# Reshaping an antibody against an MmcQ/YjbR family protein

A phenylalanine sits where a helix gives way to a loop on our target, the MmcQ/YjbR family DNA-binding protein from *Enterococcus diestrammenae*. Around it, an antibody Fv is modelled across both helix and loop. Every structure and outcome here is predicted, with nothing measured at the bench.

The target: MLQRAVVSEYISTNFGTSEDFLFEKHPSFGVFRHPISGKWFGVLMEIPRRKLYVSEADDEDIVILNVKINPELGEILRNKPGIYAAYHMNKQHWVSLDLSQLSELSEVVQLVEDSFKLTR

The starting Fv: VH: EVQLVESGGGVVQPGGSLRLSCAASGFTLSSYLMHWVRQAPGKGLEWVSVIAATVGPKYYADSVKGRFSISRDDSKNSLYLQMNSLRTEDTALYYCAKGGYHVIKERGTVQHFMDVWGQGTTVTVSS VL: QSVLTQPPSASGTPGQRVTISCSGSSSNIGGRYVNWYQQLPGTAPKLLIYSNNQRPSGVPDRFSGSKSGTSASLAISGLQSEDEADYYCAAYGGVLKYVFGGGTKLTVL

This is the structural model for those sequences.
Amino acid sequence: MLQRAVVSEYISTNFGTSEDFLFEKHPSFGVFRHPISGKWFGVLMEIPRRKLYVSEADDEDIVILNVKINPELGEILRNKPGIYAAYHMNKQHWVSLDLSQLSELSEVVQLVEDSFKLTR
Amino acid sequence: EVQLVESGGGVVQPGGSLRLSCAASGFTLSSYLMHWVRQAPGKGLEWVSVIAATVGPKYYADSVKGRFSISRDDSKNSLYLQMNSLRTEDTALYYCAKGGYHVIKERGTVQHFMDVWGQGTTVTVSS
Amino acid sequence: QSVLTQPPSASGTPGQRVTISCSGSSSNIGGRYVNWYQQLPGTAPKLLIYSNNQRPSGVPDRFSGSKSGTSASLAISGLQSEDEADYYCAAYGGVLKYVFGGGTKLTVL
């Protein structure tokens, strides 16, 4: 299980920004933005698992990372374990990474780098 | 142990250039956010620039954007600030500072600060 | 120019409690963590308080920080002569650069 803090530290240290907490009703939602354009390239969220998985019974919270993708790679990415159609954001251009399904930071590094480049 | 030592300051005329250096020891410089912060005589602290770890995106204060360039040399474990088109208002003591962070346990949120500072190097821009 | 506002000076006598304010806005202090730096005369700044109210190792517990709304406060209890210094609040935001307050010169009478 990849920890929220490990992902947050990686992104903030390697891209020179920190999380913006823009939503009073969702204090765990942290947004990473480009310093100049303000475009979002990553969003860490703690959400009920039913928002990502179709399930009525289990409402335990999970942590997800949303990143922007090349939509031509979307089918390939969404077939990988732990990568799903984005919660809350455009499902063609974004995916959700379920951090509870990931074990190492290396599993997110390329996707974060690609999102940063796509959102310049 | 963990140390930052700035050098390269001096006296230059307006429009001139200087290159500041910051030698790091006791840690791998490319693993951290690294900052330049300046302090004009009798004034407060002003953040100047940051370079991010590894990939190395760079950001600048509006007052220096387009004139200053931050860089690092990983083989020398050193940080640099190339200062071009210098103005009298750039006169200051220039510090380099190492980024640090703290994890807030309740949510795993990360908060950044500057945990180690050098002694500074003086830049004077005058006619 | 600083977007974080501090009083330019403060003073107290040994043993007293002094507070130093830092006023910002919803775009900095309101949504961010506040750090405080101490700068003793002729020296580099030193991290004094981080994450609103946390003390680094080696900082005495008579230094404390707090945040409420768009304002932050540094309190120094049991004031001592070695506390005479400049004090800066600071905040780091996502798209915002790291920003220092204007600084407060504390004099111990």
């Amino acid at each position: 299980m990849l920890q929220r803090a490990v992902v947050s530290e990686y992104i903030s240290t390697n891209f020179g920004t920190s999380e913006d907490f823009l939503f009073e009703k969702h204090p765990s939602f942290g947004v990473f933005r480009h310093p100049i354009s303000g475009k979002w390239f990553g969003v860490l969220m703690e959400i009920p698992r039913r928002k990502l998985y179709v399930s009525e019974a289990d409402d335990e919270d999970i942590v997800i990372l949303n990143v922007k993708i090349n939509p031509e790679l979307g089918e390939i990415l969404r077939n990988k374990p732990g990568i799903y159609a984005a919660y809350h954001m455009n499902k063609q251009h974004w995916v959700s990474l379920d951090l509870s399904q990931l074990s190492e930071l290396s599993e997110v590094v390329q996707l974060v780098e690609d999102s940063f480049k796509l959102t310049r | 142990e963990v140390q930052l030592v700035e050098s390269g300051g001096g006296v230059v005329q307006p429009g001139g250039s200087l290159r500041l250096s910051c030698a790091a020891s006791g840690f791998t410089l490319s693993s951290y956010l690294m900052h330049w912060v300046r302090q004009a005589p009798g004034k407060g602290l002003e953040w100047v620039s940051v370079i991010a770890a590894t990939v190395g995106p760079k950001y600048y204060a509006d007052s220096v954007k387009g004139r200053f360039s931050i860089s690092r040399d990983d083989s020398k474990n050193s940080l640099y600030l190339q200062m071009n088109s210098l103005r009298t208002e750039d006169t200051a003591l220039y510090y380099c500072a190492k980024g640090g962070y703290h994890v807030i346990k309740e949510r795993g949120t990360v908060q950044h600060f500057m945990d180690v500072w050098g002694q500074g190097t003086t830049v004077t821009v005058s006619s | 120019q600083s977007v974080l506002t501090q009083p330019p000076s403060a003073s107290g006598t040994p043993g007293q409690r002094v507070t130093i304010s830092c006023s910002g806005s919803s775009s900095n202090i309101g949504g961010r963590y506040v750090n405080w730096y101490q700068q003793l005369p002729g020296t580099a700044p030193k991290l004094l308080i981080y994450s609103n109210n946390q003390r680094p190792s080696g900082v005495p517990d008579r230094f404390s920080g707090s945040k409420s709304g768009t304002s932050a406060s540094l309190a120094i209890s049991g004031l001592q002569s070695e506390d005479e210094a400049d004090y800066y609040c600071a905040a780091y935001g996502g798209v915002l650069k790291y920003v220092f307050g204007g600084g407060t010169k504390l004099t111990v009478l």

Numbering is sequential along each chain. Antibody residues carry VH or VL; all others belong to the target.

## VH Y101->V and VL G93->D

Would this pair mature affinity? No, predicted affinity stays about flat, so the starting design stands.

In CDR-H3, valine only grazes target E9, which the tyrosine rests against. In CDR-L3, aspartate gives up glycine's faint contact with S18 and D20. Gains and losses elsewhere may cancel out.

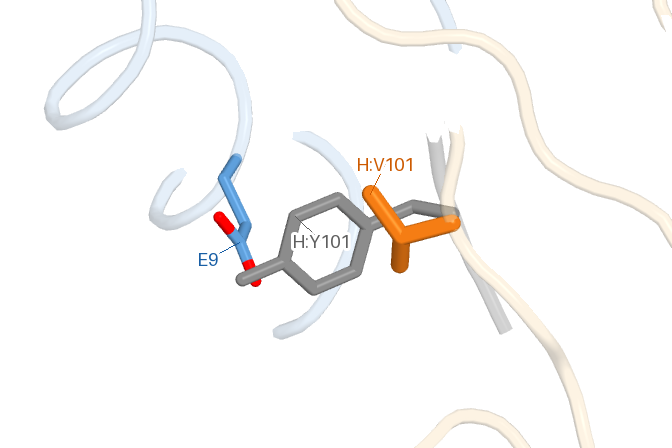
VH Y101->V beside target E9, with the old side chain gray, the new one orange and the target blue. Here and below, any dashes link polar atoms that lie close in one sampled model; some don't hold up in repeat predictions, and the text doesn't count them.

## VH T109->I

Is this substitution enhancing, neutral or detrimental? Enhancing, by prediction, and it becomes the best design so far.

Both side chains lie against target F21 from CDR-H3, but hydrophobic isoleucine probably suits that ring better. VH R107 also gains a hydrogen bond to the P27 backbone, while VH G108 loses its backbone bond with A5.

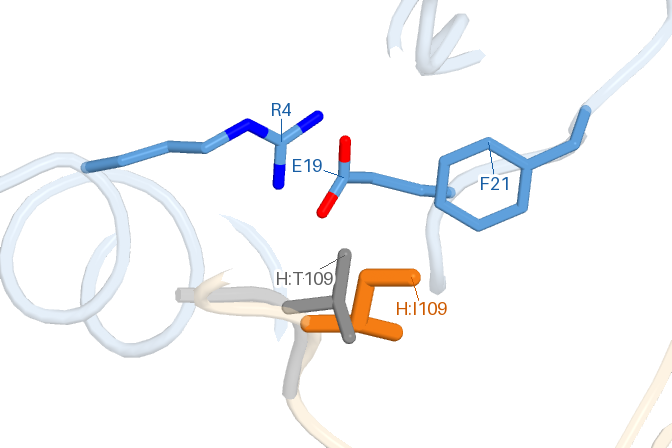
VH T109->I with target R4, E19 and F21.

## VH R107->N and VH I109->V

Does this variant bind worse than the best design so far? Yes, it is predicted to, and it is dropped.

Asparagine loses arginine's hold on target P27 and merely brushes R4. Valine still meets F21. Shorter reach at either CDR-H3 position could explain the decline.

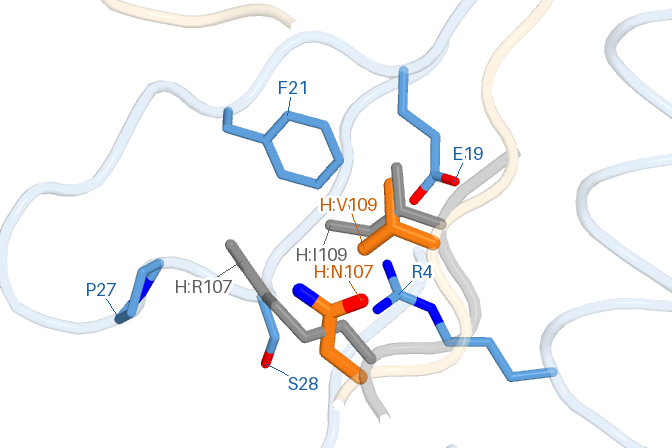
VH R107->N and VH I109->V near target R4, F21 and P27.

## VH V110->S and VL L96->N

Do these substitutions mature affinity? No, they erode predicted affinity.

Serine gains a backbone hydrogen bond to target S8 and stays against S8 and E9, but loses valine's contact with A5. The CDR-L3 asparagine skims P35, where leucine has no steady partner. VH H112 shifts its hydrogen bond from S12 to T13. The helix face may prefer a nonpolar neighbor.

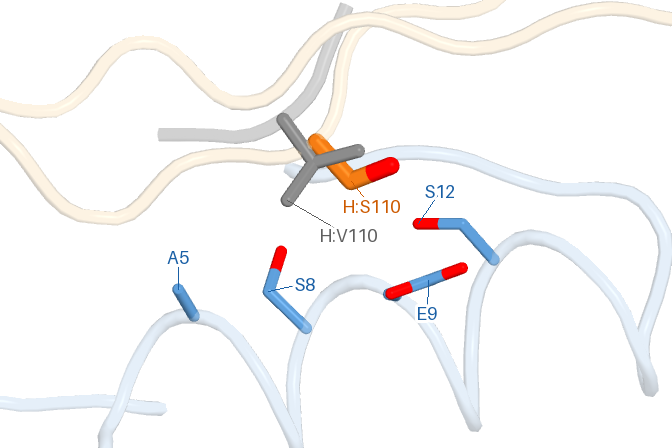
VH V110->S against target A5, S8, E9 and S12.

## VH G56->I and VH Y101->L

Does this pair help, hurt or leave affinity alone? It hurts badly in the model.

Leucine keeps tyrosine's contact with target E9. In CDR-H2, isoleucine loses glycine's light touch on N14, and neighboring VH P57 leaves F116. The loop may need glycine's flexibility, though neither substitution is tested alone.

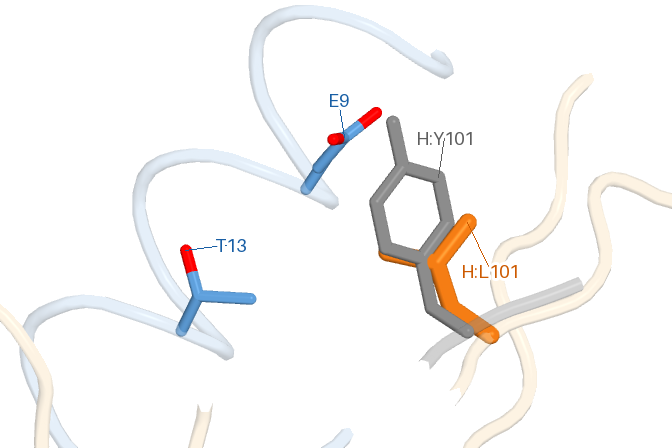
VH Y101->L near target E9 and T13.

## VH Y59->K and VH I109->T

Is this variant a weaker binder? Yes, far weaker by prediction.

The CDR-H2 tyrosine hydrogen-bonds to the target's F15 backbone and covers F15, G16 and P35, while the isoleucine meets F21. The variant cannot be placed reliably, so blaming lost aromatic and hydrophobic surface is only an inference.

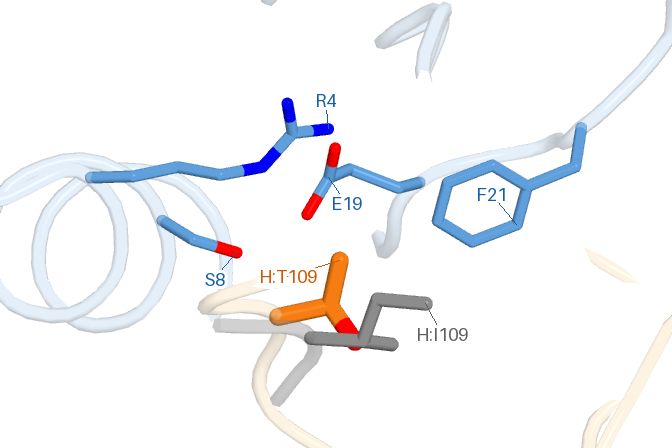
VH I109->T with target R4, S8, E19 and F21.

## VH L33->V and VH T54->I

Would these count as affinity-maturing changes? No, computed affinity falls.

In CDR-H1, valine reaches target T13 as leucine does. In CDR-H2, isoleucine replaces threonine's hydrogen bond to N14 with simple packing, plausibly a poor trade beside a polar amide.

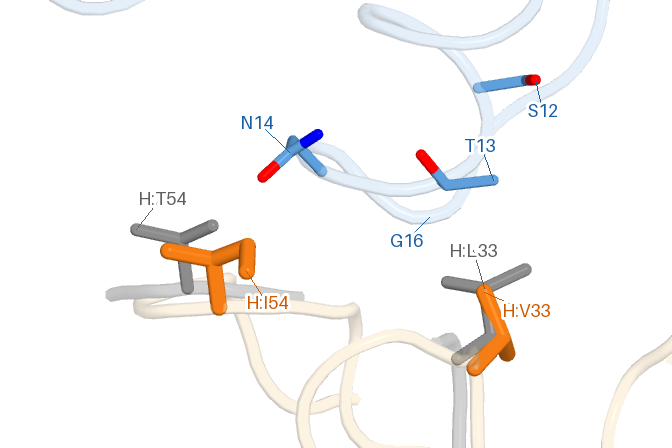
VH L33->V and VH T54->I near target T13 and N14.

## VH L33->Y and VH Y101->D

How should we classify this pair? As strongly detrimental to predicted affinity.

No dependable binding arrangement emerges. Tyrosine may be too large for leucine's place against target T13, and aspartate would bring negative charge to where VH Y101 meets the acidic E9.

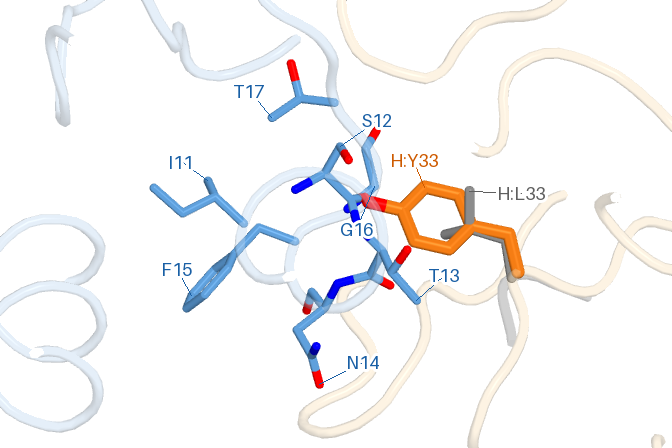
VH L33->Y, laid onto the earlier design's pose, beside target I11 through T17.

## VH P57->L and VH H112->F

Does binding suffer with these substitutions? Yes, severely, according to the model.

Beforehand, proline rests on target F15 and F116, and the CDR-H3 histidine hydrogen-bonds to S12. Phenylalanine's side chain cannot make that bond, but the variant's position is too uncertain to reveal the cause.

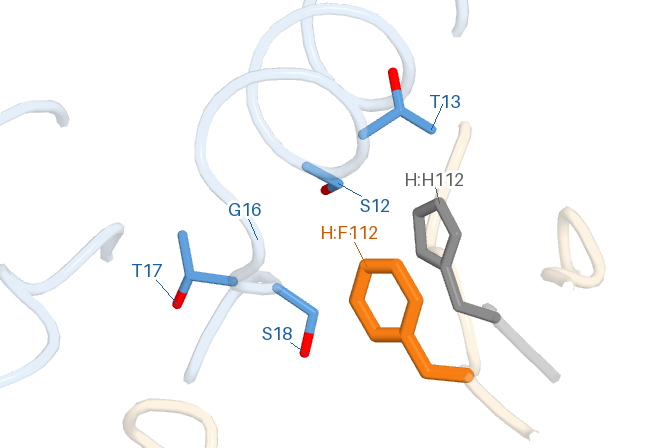
VH H112->F near target S12, T13 and T17.

## VH G99->Q

Does this substitution mature affinity? No, modelled affinity hardly moves, and glycine stays.

Neither residue steadily touches the target from this CDR-H3 position. Elsewhere, VL G31 and VL Y33 pick up F21, perhaps offsetting VH contacts lost with N14, F116 and P27.

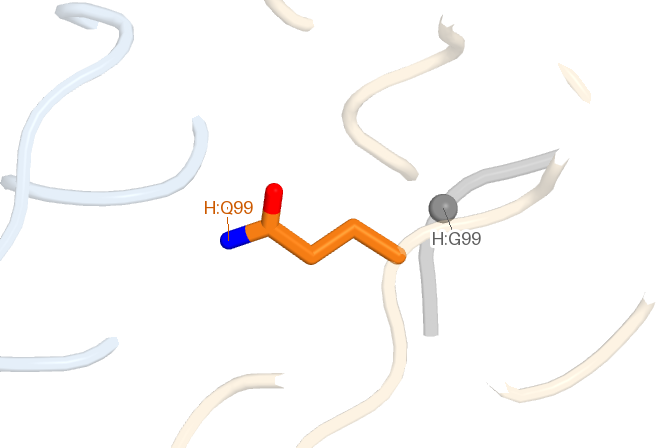
VH G99->Q, with no target residue close enough to draw.

## VH L33->F and VH Y59->N

Is this combination enhancing, neutral or detrimental? Highly detrimental, the prediction says.

The model finds no trustworthy fit. Phenylalanine may crowd target T13 where leucine sits comfortably, and asparagine is probably too small to replace tyrosine across F15, G16 and P35.

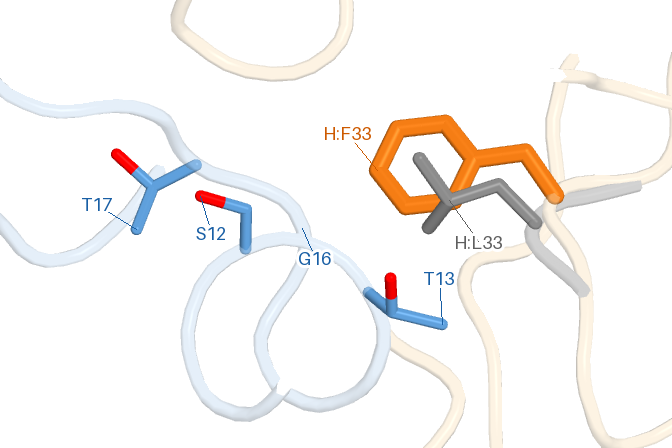
VH L33->F with target S12, T13, G16 and T17.

## VH V110->Q and VL L96->F

Is this variant worse than the best design so far? Yes, it is expected to bind far worse.

Its placement is unresolved. Long, polar glutamine may not fit valine's spot on target A5, S8 and E9. The leucine has no steady contact at this stage, but a bulkier ring could still interfere.

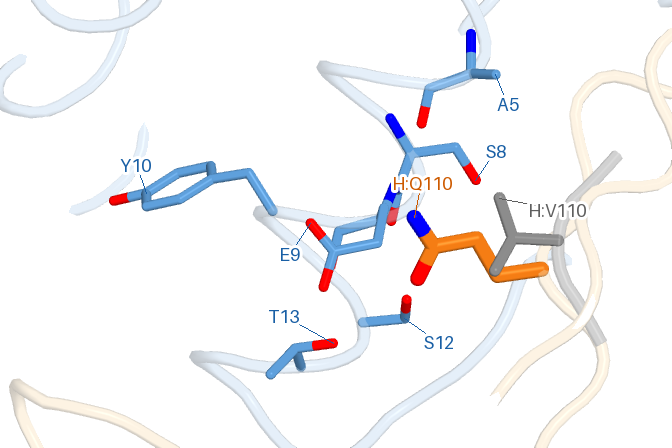
VH V110->Q, laid onto the earlier design's pose, near target A5, S8 and E9.

## VH E106->P and VL G31->R

Would this pair be considered affinity-maturing? Yes, predicted affinity rises, and both substitutions carry forward.

Where glycine has no steady contact, the CDR-L1 arginine forms a salt bridge with target D20 and lies along F21 and L22, despite the like charge of R33 nearby. Neither glutamate nor proline engages the target, but adjacent VH R107 trades its P27 hydrogen bond for contact with S28. Arginine looks the likelier contributor, though proline could help shape CDR-H3.

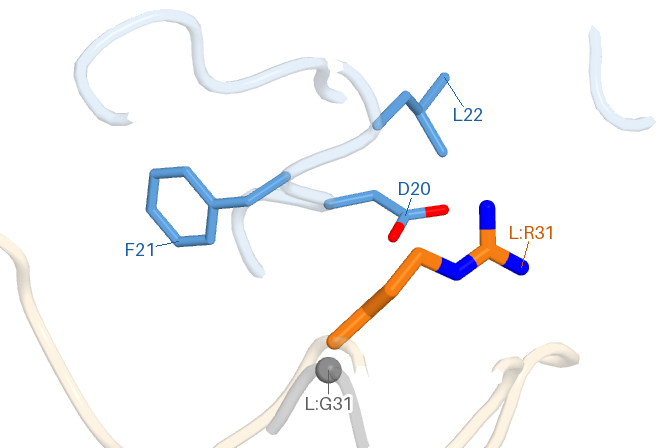
VL G31->R with target D20, F21 and L22.

## VH A53->I and VH Y101->R

Which way do these substitutions move affinity? Downward, by prediction.

In CDR-H2, isoleucine preserves alanine's backbone hydrogen bond with target T13 and its packing against T13 and N14. Arginine keeps tyrosine's E9 contact and adds a salt bridge. The contacts do not explain this loss.

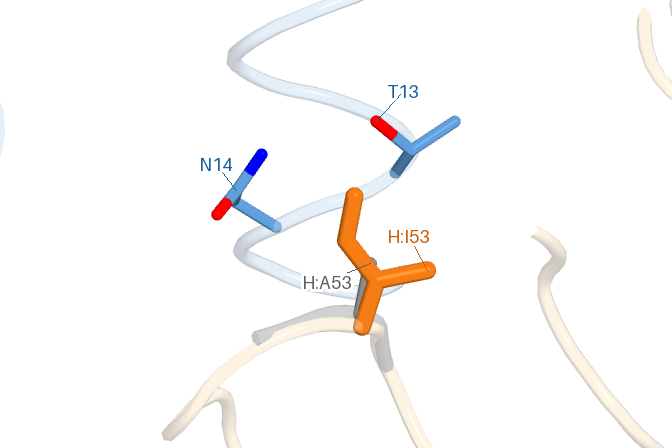
VH A53->I beside target T13 and N14.

## VH A52->G

Does this variant bind less well? Yes, far less well in the model.

The CDR-H2 alanine nestles against target N14 and F15, whereas glycine only brushes T13 and N14. Removing a single methyl group probably costs packing and may loosen the loop.

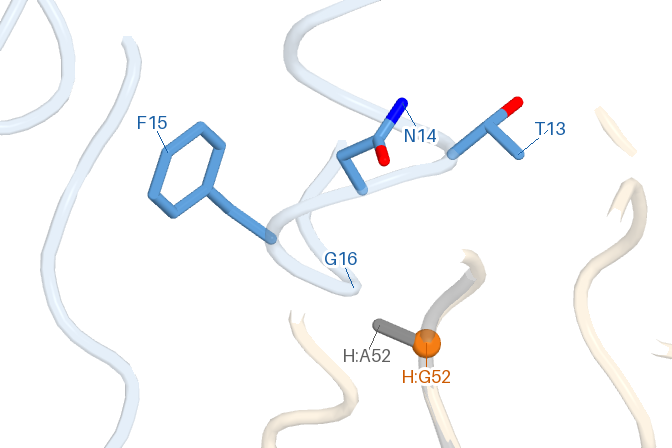
VH A52->G near target T13, N14, F15 and G16.

## VH Y32->F and VH P57->L

Do these changes mature affinity? Yes, computed affinity improves, making this the best design so far.

The CDR-H1 ring grazes target T13 with or without its hydroxyl. Leucine, like proline, meets F15 and F116, and may fit those rings better. VH Y59 gains packing against F15 as VH A52 loses it. Neither substitution is isolated, but leucine's presence here points toward VH H112->F as the trouble in their earlier pairing.

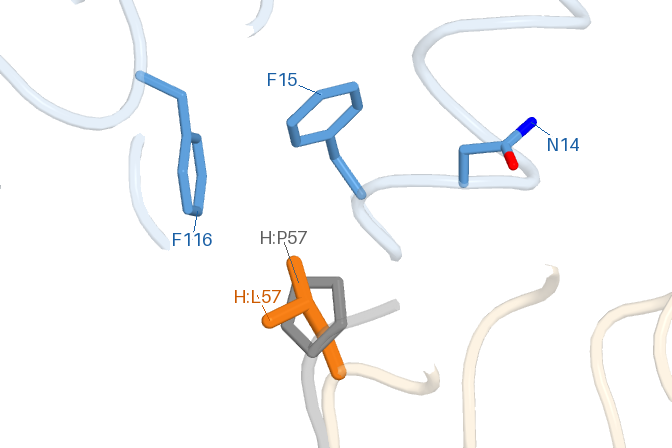
VH P57->L with target N14, F15 and F116.

## VH L33->F and VL L96->P

Is this pair helpful, neutral or harmful? Very harmful to predicted binding.

The variant has no reliable placement. By now VL L96 lies against target S12, G16, T17 and S18 and shares a backbone hydrogen bond with G16. Proline, lacking a backbone NH, could disrupt that bond, while phenylalanine may again crowd T13 in place of VH L33.

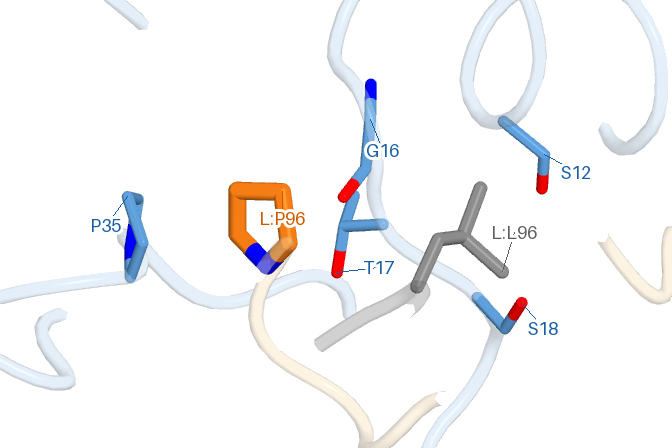
VL L96->P near target S12, G16, T17, S18 and P35.

## The final design

The overall best combines VH Y32->F, VH P57->L, VH E106->P, VH T109->I and VL G31->R. It is predicted to bind far better than the start, with a confidently modelled interface.

Its sequence: VH: EVQLVESGGGVVQPGGSLRLSCAASGFTLSSFLMHWVRQAPGKGLEWVSVIAATVGLKYYADSVKGRFSISRDDSKNSLYLQMNSLRTEDTALYYCAKGGYHVIKPRGIVQHFMDVWGQGTTVTVSS VL: QSVLTQPPSASGTPGQRVTISCSGSSSNIGRRYVNWYQQLPGTAPKLLIYSNNQRPSGVPDRFSGSKSGTSASLAISGLQSEDEADYYCAAYGGVLKYVFGGGTKLTVL

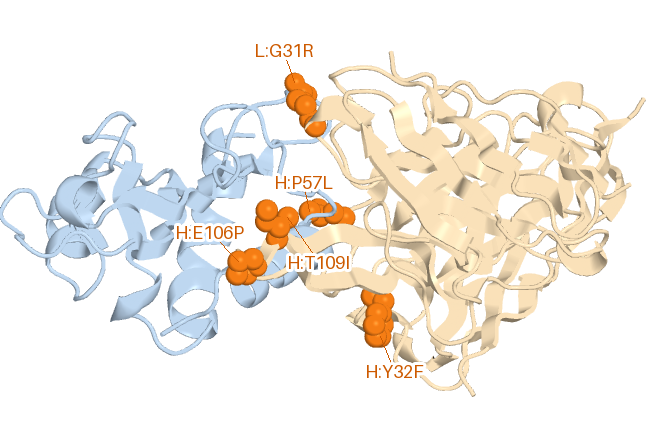
The final complex, with the target pale blue, the binder pale orange and side chains that differ from the start as orange spheres.

## What this target wants

The predictions favor aliphatic side chains against the target's aromatic rings: VH I109 on F21, and VH L57 on F15 and F116. They also favor positive charge beside D20, supplied by VL R31 and VL R32.

Along the helix, the preferred fit is snug and nonpolar, with VH V110 on A5, S8 and E9, VH L33 on T13, and VH A52 on N14. Hydrogen bonds complete it: VH H112 to S12, VH T54 to N14, and VH A53, VH Y59 and VL L96 to the target backbone.

The clearest thing to avoid is glycine at VH 52. With less certainty, because the substitutions come in pairs, the predictions also disfavor aromatics at VH 33, polar residues at VH 110, proline at VL 96, and replacing VH Y59 or VH H112. No variant that replaces VH Y101 improves predicted binding, even with a salt bridge to E9.